# Nanobody variants against a DUF1871 family protein

The target is a DUF1871 family protein from Pseudomonadota.

Target sequence: MTTPQVEAVARVLAEWNPLGDAAKKVTDLDGYRVEAADIVFGLKIRGDSVSLEKHVMDVLNQAFELKLDPQSCAGPAKKIAAVLAEKD

Starting nanobody, numbered sequentially along the chain: EVQLVESGGGVVQPGGSLRLSCAASGFTVSSHGMSWVRQAPGKGPEWVSAIAMRTGITYYADSVKGRFTISRDNSKNTLYLQMNSLRPEDTALYYCAKDFSPYDPSDGYISSQGTLVTVSS

Computed backbone of the complex, before any changes:
């Protein structure tokens, strides 16, 4: 169950690639699958208590010590919402 | 063989502090999403806090935000909940849980037996 959702979210993150060229320096990035898993987990816990763009921002800024703001995460967050809304 | 054993509960006055511990065996806490959950008398389980597996980002219910801090010590395979500024409404049985998801009937979640926290003057 979580594997298909994680793969879909990871694809969005990889397409967006918030690390840019620095992605090559991250050991075991694995197409952002770890961060995708943490995004999916946090959504199961919090539901709508936080906006998705802020949730995505929080995970990535903490994981990689980035300085993303909610605006820069809005596009990817919309795509993540869309892929997670897709069901069978 | 997966086990979670919690400790640190007790009786404390309003405004007081407690630190709960949850020792894990049979799995590594940093490989799973970990949560603290509480259940007040006559109520269902309420999610309190979570920490994400790899990133370690923390999440809190609005009712405890700013007062409670979740953390983990990977060398001891142990999860913690620091509870400050305790209120009578925080009175509950507190458990730690692996991969907890409220209202999800999936089979991916294991919890400890719980430790009672009573906040009363």
């Amino acid at each position: 169950m979580t594997t298909p959702q994680v793969e879909a979210v990871a694809r969005v993150l990889a397409e967006w690639n918030p690390l840019g060229d620095a992605a090559k320096k991250v050991t075991d990035l694995d197409g952002y699958r770890v961060e995708a898993a943490d995004i999916v987990f946090g959504l199961k816990i919090r539901g709508d208590s936080v906006s998705l763009e802020k949730h995505v921002m929080d995970v990535l800024n903490q994981a990689f010590e980035l300085k993303l703001d909610p605006q820069s995460c809005a596009g990817p967050a919309k795509k993540i919402a869309a892929v997670l809304a897709e069901k069978d | 063989e997966v086990q979670l054993v919690e400790s640190g509960g007790g009786v404390v006055q309003p405004g007081g502090s407690l630190r709960l511990s949850c020792a894990a065996s049979g799995f590594t806490v940093s490989s799973h999403g970990m949560s603290w959950v509480r259940q007040a008398p006559g109520k269902g389980p309420e999610w309190v806090s979570a920490i994400a597996m790899r990133t370690g980002i923390t999440y809190y219910a609005d009712s405890v935000k700013g007062r409670f801090t979740i953390s983990r010590d990977n060398s001891k395979n142990t999860l913690y909940l620091q509870m400050n500024s305790l209120r009578p409404e925080d009175t509950a049985l507190y458990y730690c849980a692996k991969d907890f998801s409220p209202y999800d009937p999936s089979d991916g979640y294991i919890s400890s037996q719980g430790t009672l926290v009573t906040v009363s003057s």

All structures and binding outcomes described here are computed predictions, not measurements.

## A52S and Y103D

The A52S/Y103D candidate should bind about as well as the starting design, which is retained. Binder Ala52 rests against target Asp38, and the similarly small serine keeps that contact while also reaching target Phe41. Binder Tyr103 has no consistent partner, and aspartate there only grazes target Met1, so little appears to be gained or lost.

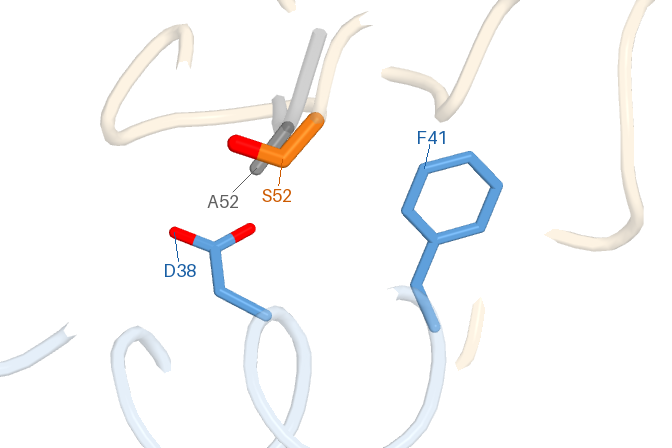
A52S beside target Asp38 and Phe41, with the old side chain in gray, the new one in orange and target residues in blue. Here and below, any dashes link polar atoms that lie close in one sampled model; the text follows the consensus of the predictions, so the two can differ.

## A52N and M53K

The binder receives A52N and M53K, and the predicted outcome is a decline in binding. Both original residues engage target Asp38, Ala52 through packing and Met53 through a backbone hydrogen bond. The candidate cannot be placed reliably on the target. Asparagine may crowd this close approach, but its effect cannot be separated from that of the lysine.

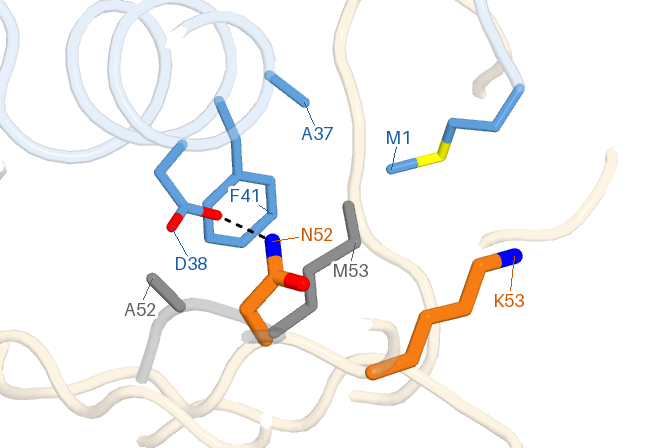
A52N and M53K with target Met1, Ala37, Asp38 and Phe41.

## G33S and T58M

The G33S and T58M changes are predicted to compromise affinity. Binder Gly33 only brushes target Phe41, and binder Thr58 makes no lasting contact. No dependable binding geometry emerges for the candidate, and these sparse contacts do not explain the loss.

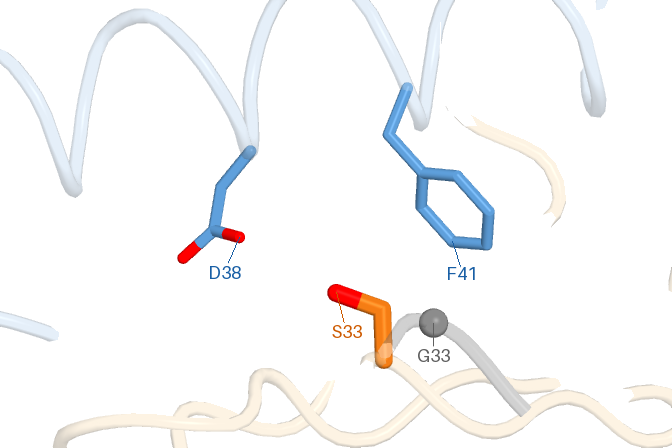
G33S near target Asp38 and Phe41.

## G33L and F100L

The expected effect of G33L with F100L on affinity is detrimental. Binder Gly33 and Phe100 both lie at the edge of contact with target Phe41, and Phe100 also skims target Ile45. Leucines might seem suited to this nonpolar patch, yet the candidate's position on the target is uncertain. Shape may matter here as well as hydrophobicity.

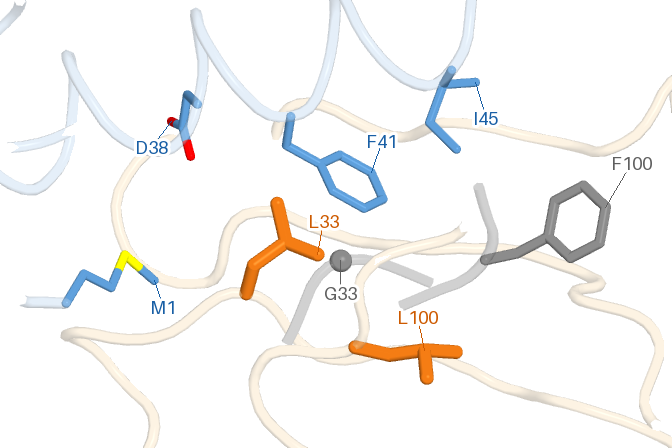
G33L and F100L with target Met1, Asp38, Phe41 and Ile45.

## G33D and A50G

Modelled binding under G33D and A50G is impaired. Binder Ala50 sits against target Phe41 and Ile45, and glycine removes its methyl group. Replacing binder Gly33 with aspartate brings a charge near the same aromatic ring. Either could weaken a nonpolar interface, although the new complex is too uncertain to show how.

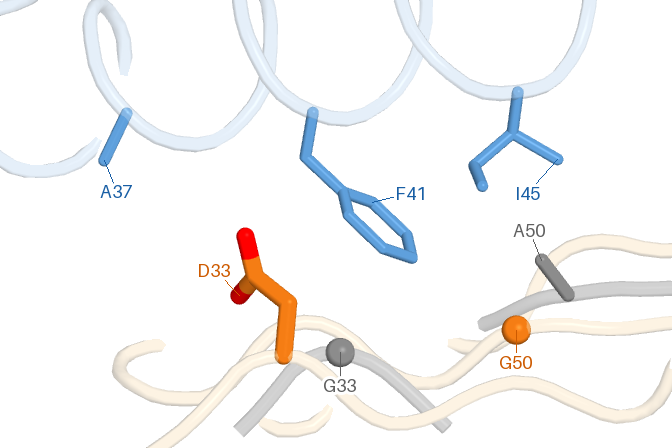
G33D and A50G with target Ala37, Phe41 and Ile45.

## A50G and Y59L

For A50G with Y59L, the predicted binding outlook is negative. Besides losing the methyl that meets target Phe41 and Ile45, the binder gives up the Tyr59 ring lying across target Gly42 and Arg46. A flat ring plausibly covers the surface at a glycine better than leucine does, but the candidate has no reliable placement to confirm this.

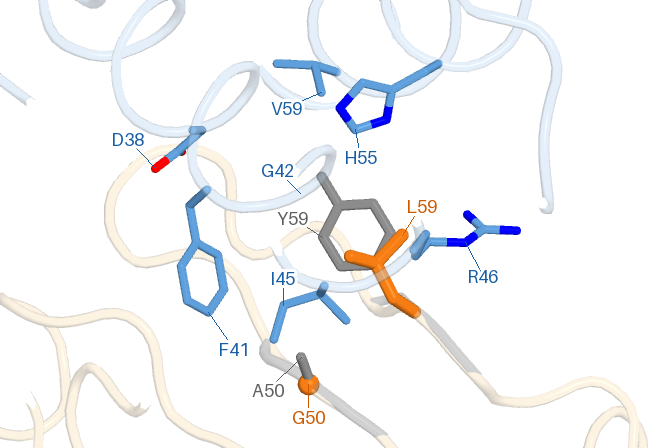
Y59L and A50G laid onto the earlier design's pose, near target Phe41, Gly42, Ile45 and Arg46.

## T55N and I57S

The T55N/I57S candidate is expected to bind less tightly than the best design so far. Binder Thr55 hydrogen-bonds to target Asp38 through both backbone and side chain and touches target Ala63, while binder Ile57 leans on target Val59 and Gln62. The new contacts cannot be assigned with confidence, but serine offers much less nonpolar surface than isoleucine, which may contribute.

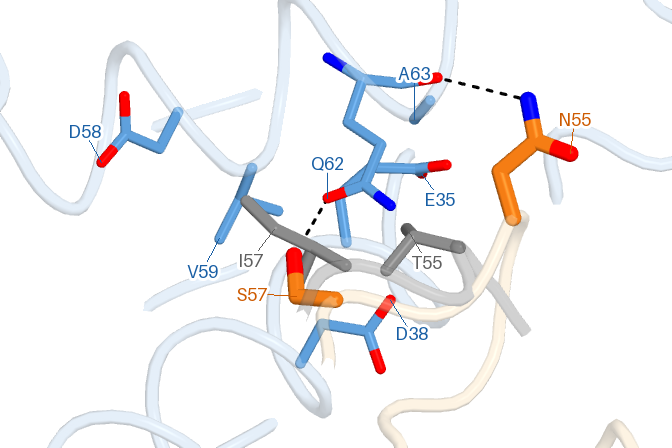
T55N and I57S among target residues including Asp38, Val59, Gln62 and Ala63.

## M53Q and F100Y

With M53Q and F100Y introduced, the computed outcome is essentially no change in binding. Binder Met53 bonds to target Asp38 through its backbone, which glutamine could also do. Tyrosine preserves the ring of binder Phe100, loosely associated with target Phe41 and Ile45. This reading is tentative because the candidate's placement is uncertain, and neither change is kept.

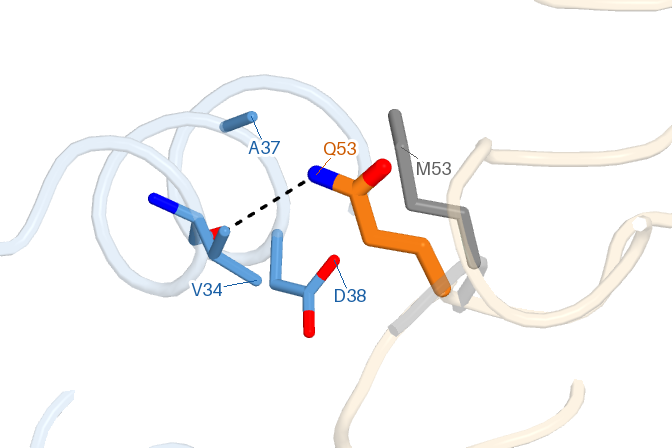
M53Q beside target Val34, Ala37 and Asp38.

## R54Y and T55N

The R54Y and T55N changes are predicted to spare affinity, and the starting design remains the best so far. Binder Tyr54 contacts target Val34 as arginine did. Binder Asn55 keeps one hydrogen bond to target Asp38, but the backbone bonds from positions 53 and 55 disappear. New packing of binder Ala52 and Met53 against target Phe41 may compensate. Tolerance of T55N here suggests, without proving, that I57S is the costlier member of the earlier pair.

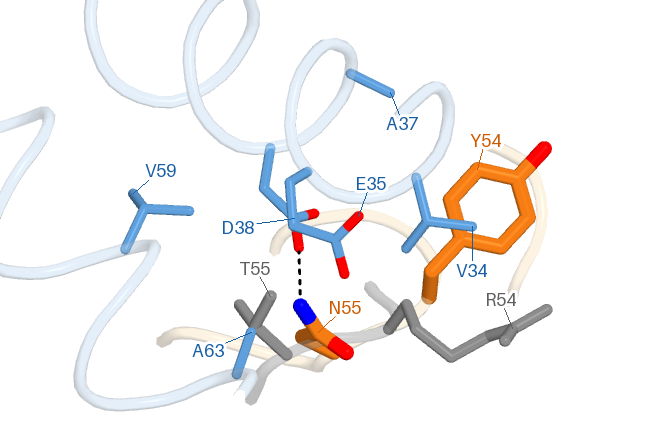
T55N and R54Y near target Val34, Glu35, Asp38 and Ala63.

## G33I and G56A

The computed effect of G33I with G56A on affinity is beneficial, and both are carried forward. Binder Ile33 packs against target Phe41, which glycine scarcely reached, while position 56 loses its faint contact with target Gln62. The binder shifts, bringing its Pro102 onto Phe41 and losing the backbone bonds from Met53 and Thr55 to target Asp38. Better coverage of the ring may explain the gain, though Ala56 could act through loop shape. Position 33 evidently can accept some bulk.

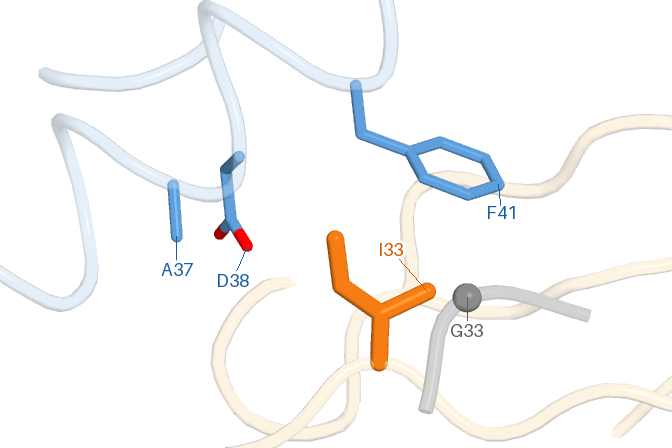
G33I with target Ala37, Asp38 and Phe41.

## I33G and R54G

Predicted binding under I33G and R54G is greatly improved, making this the best design so far. Restoring binder Gly33 gives up most of its contact with target Phe41. Removing binder Arg54 sacrifices packing with target Val34 and a salt bridge to target Glu35, but the Gly54 backbone now hydrogen-bonds to target Asp38.

The binder shifts again. Its Met53 regains the backbone bond to Asp38, its Ala52 and Ala50 settle against target Asp38 and Ile45 respectively, and its Tyr59 and Pro102 leave Phe41. Glycine at 54 probably lets the loop wrap around the carboxylate. Since Gly33 is simply the starting residue, the advance over the start rests on R54G, G56A or their combination.

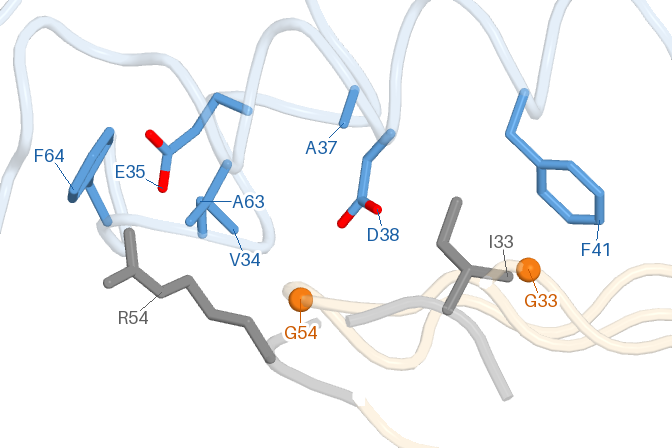
R54G and I33G with target residues including Val34, Glu35, Asp38 and Phe41.

## M34V and S101E

For M34V with S101E, the modelled binding outlook is strongly negative. Binder Glu101 keeps serine's contact with target Lys44 and adds a salt bridge, while binder residue 34 stays marginal to target Phe41. These contacts do not account for the loss. Position 34 usually points into a nanobody's core, so valine may disturb loop support, or the glutamate may cost more to desolvate than it returns.

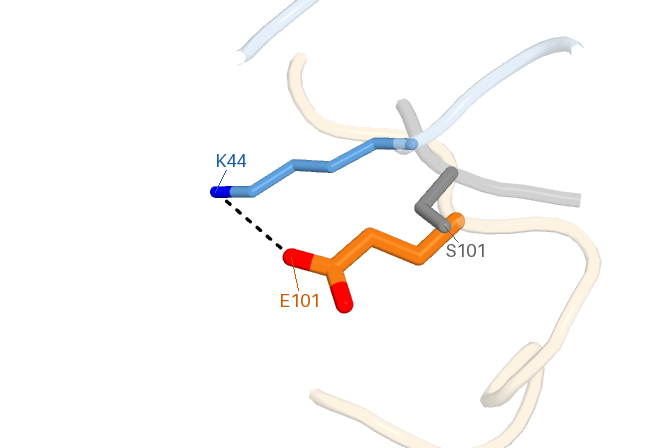
S101E beside target Lys44.

## Y59D and P102Y

The Y59D/P102Y candidate is predicted to bind far less tightly than the best design so far. Binder Tyr59 covers target Gly42, Ile45 and Arg46, and binder Pro102 also meets Ile45. Aspartate removes a broad packing surface, and tyrosine replaces a compact, rigid residue with a bulky one. No trustworthy arrangement is found, so disruption around Ile45 remains an inference.

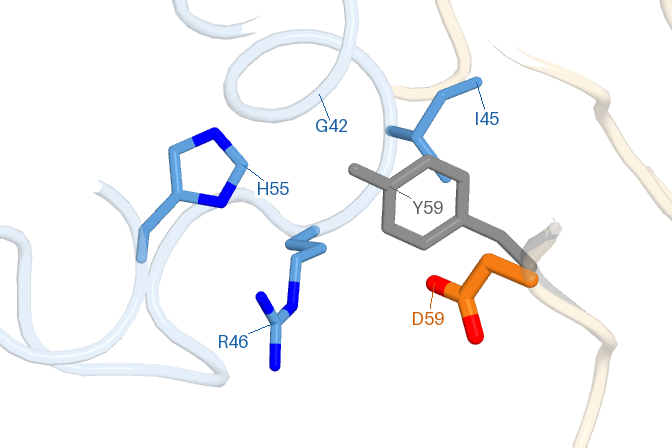
Y59D laid onto the earlier design's pose, with target Gly42, Ile45, Arg46 and His55.

## S101G and Y103K

The binder takes S101G and Y103K, and the predicted outcome is an improvement, so both are kept. Binder Tyr103 by now lies along target residues Lys44 to Gly47. Lysine retains the contacts at both ends of that stretch and forms a main-chain to main-chain hydrogen bond with Lys44. Binder Gly101 touches Lys44 more lightly than serine did, and binder Ser106 gains a backbone hydrogen bond to it. The benefit may come from a better-fitting loop backbone more than from the added charge.

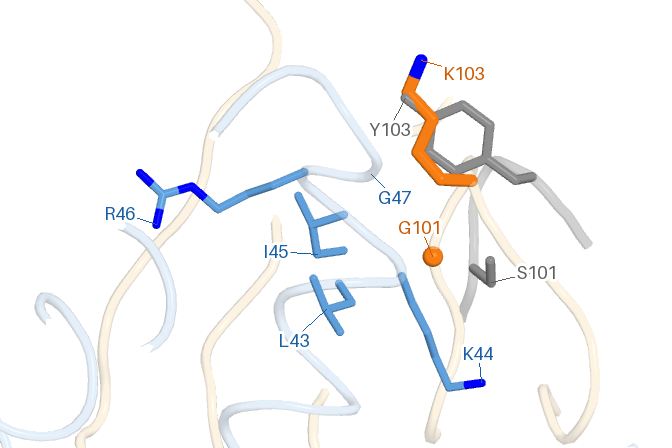
Y103K and S101G along target residues Leu43 to Gly47.

## I51F and P102T

The I51F and P102T changes are expected to reduce affinity. Binder Pro102 rests on target Ile45, whereas threonine merely grazes target Lys44. Binder position 51 hardly reaches target Phe41 in either form. Elsewhere, binder Met53 gains contact with target Ala37 and binder Thr55 loses target Gln62. Losing proline's packing and rigidity is a plausible cause, although phenylalanine could also strain the nanobody's interior.

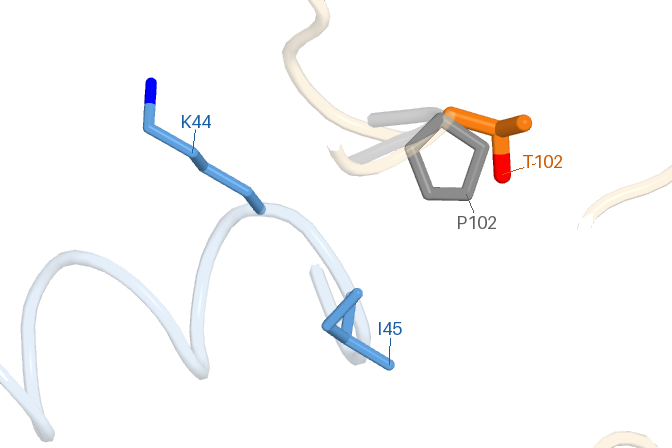
P102T near target Lys44 and Ile45.

## M34W and G101W

The predicted effect of M34W with G101W on affinity is severely detrimental. Binder Trp101 presses against target Phe41 and Lys44, where glycine made only light contact with Lys44 and Ile45. Binder Ala52 also gains Phe41, and binder Thr55 adds a backbone bond to target Gln62. However, binder Lys103 loses its main-chain bond and its packing with target Lys44 and Gly47, suggesting that the large ring displaces the loop. Binder Trp34, like methionine, only skims Phe41 and may crowd the core.

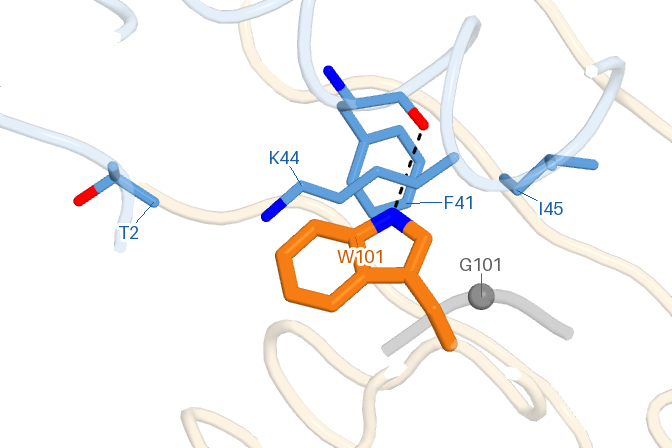
G101W with target Thr2, Phe41, Lys44 and Ile45.

## R54G, G56A, S101G and Y103K combined

The overall best design carries these four changes. It has a confidently modelled interface and is predicted to bind far better than the start.

Final sequence: EVQLVESGGGVVQPGGSLRLSCAASGFTVSSHGMSWVRQAPGKGPEWVSAIAMGTAITYYADSVKGRFTISRDNSKNTLYLQMNSLRPEDTALYYCAKDFGPKDPSDGYISSQGTLVTVSS

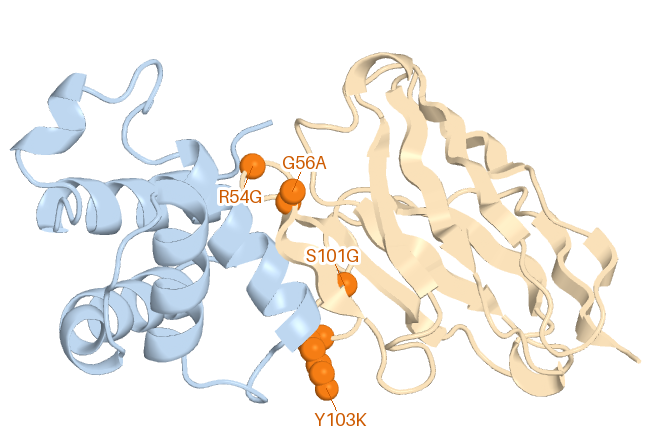
The final complex, with the target in pale blue, the binder in pale orange and side chains that differ from the start as orange spheres.

The predictions favor a compact loop around target Asp38, with a small residue at binder position 52, glycine at 54 and threonine at 55. The backbones of residues 53 to 55 and the threonine side chain supply the hydrogen bonds, while nonpolar binder Ile57 covers target Val59 and Gln62.

Across target Phe41, Gly42, Ile45 and Arg46, they favor nonpolar and aromatic packing from binder Trp47, Ala50, Tyr59 and Pro102. At target Lys44, they favor binder Gly101 paired with Lys103, with backbone hydrogen bonds from binder positions 103 and 106 and a salt bridge from binder Asp104.

Because the changes come in pairs, what to avoid is less certain for any single position. Predicted binding falls in candidates that trim binder Ala50 or Ile57, replace Met34, Tyr59 or Pro102, or put glutamate or tryptophan at 101. An extra salt bridge or a larger side chain does not by itself improve predicted affinity, and this target appears to prefer loops whose backbones can approach it closely.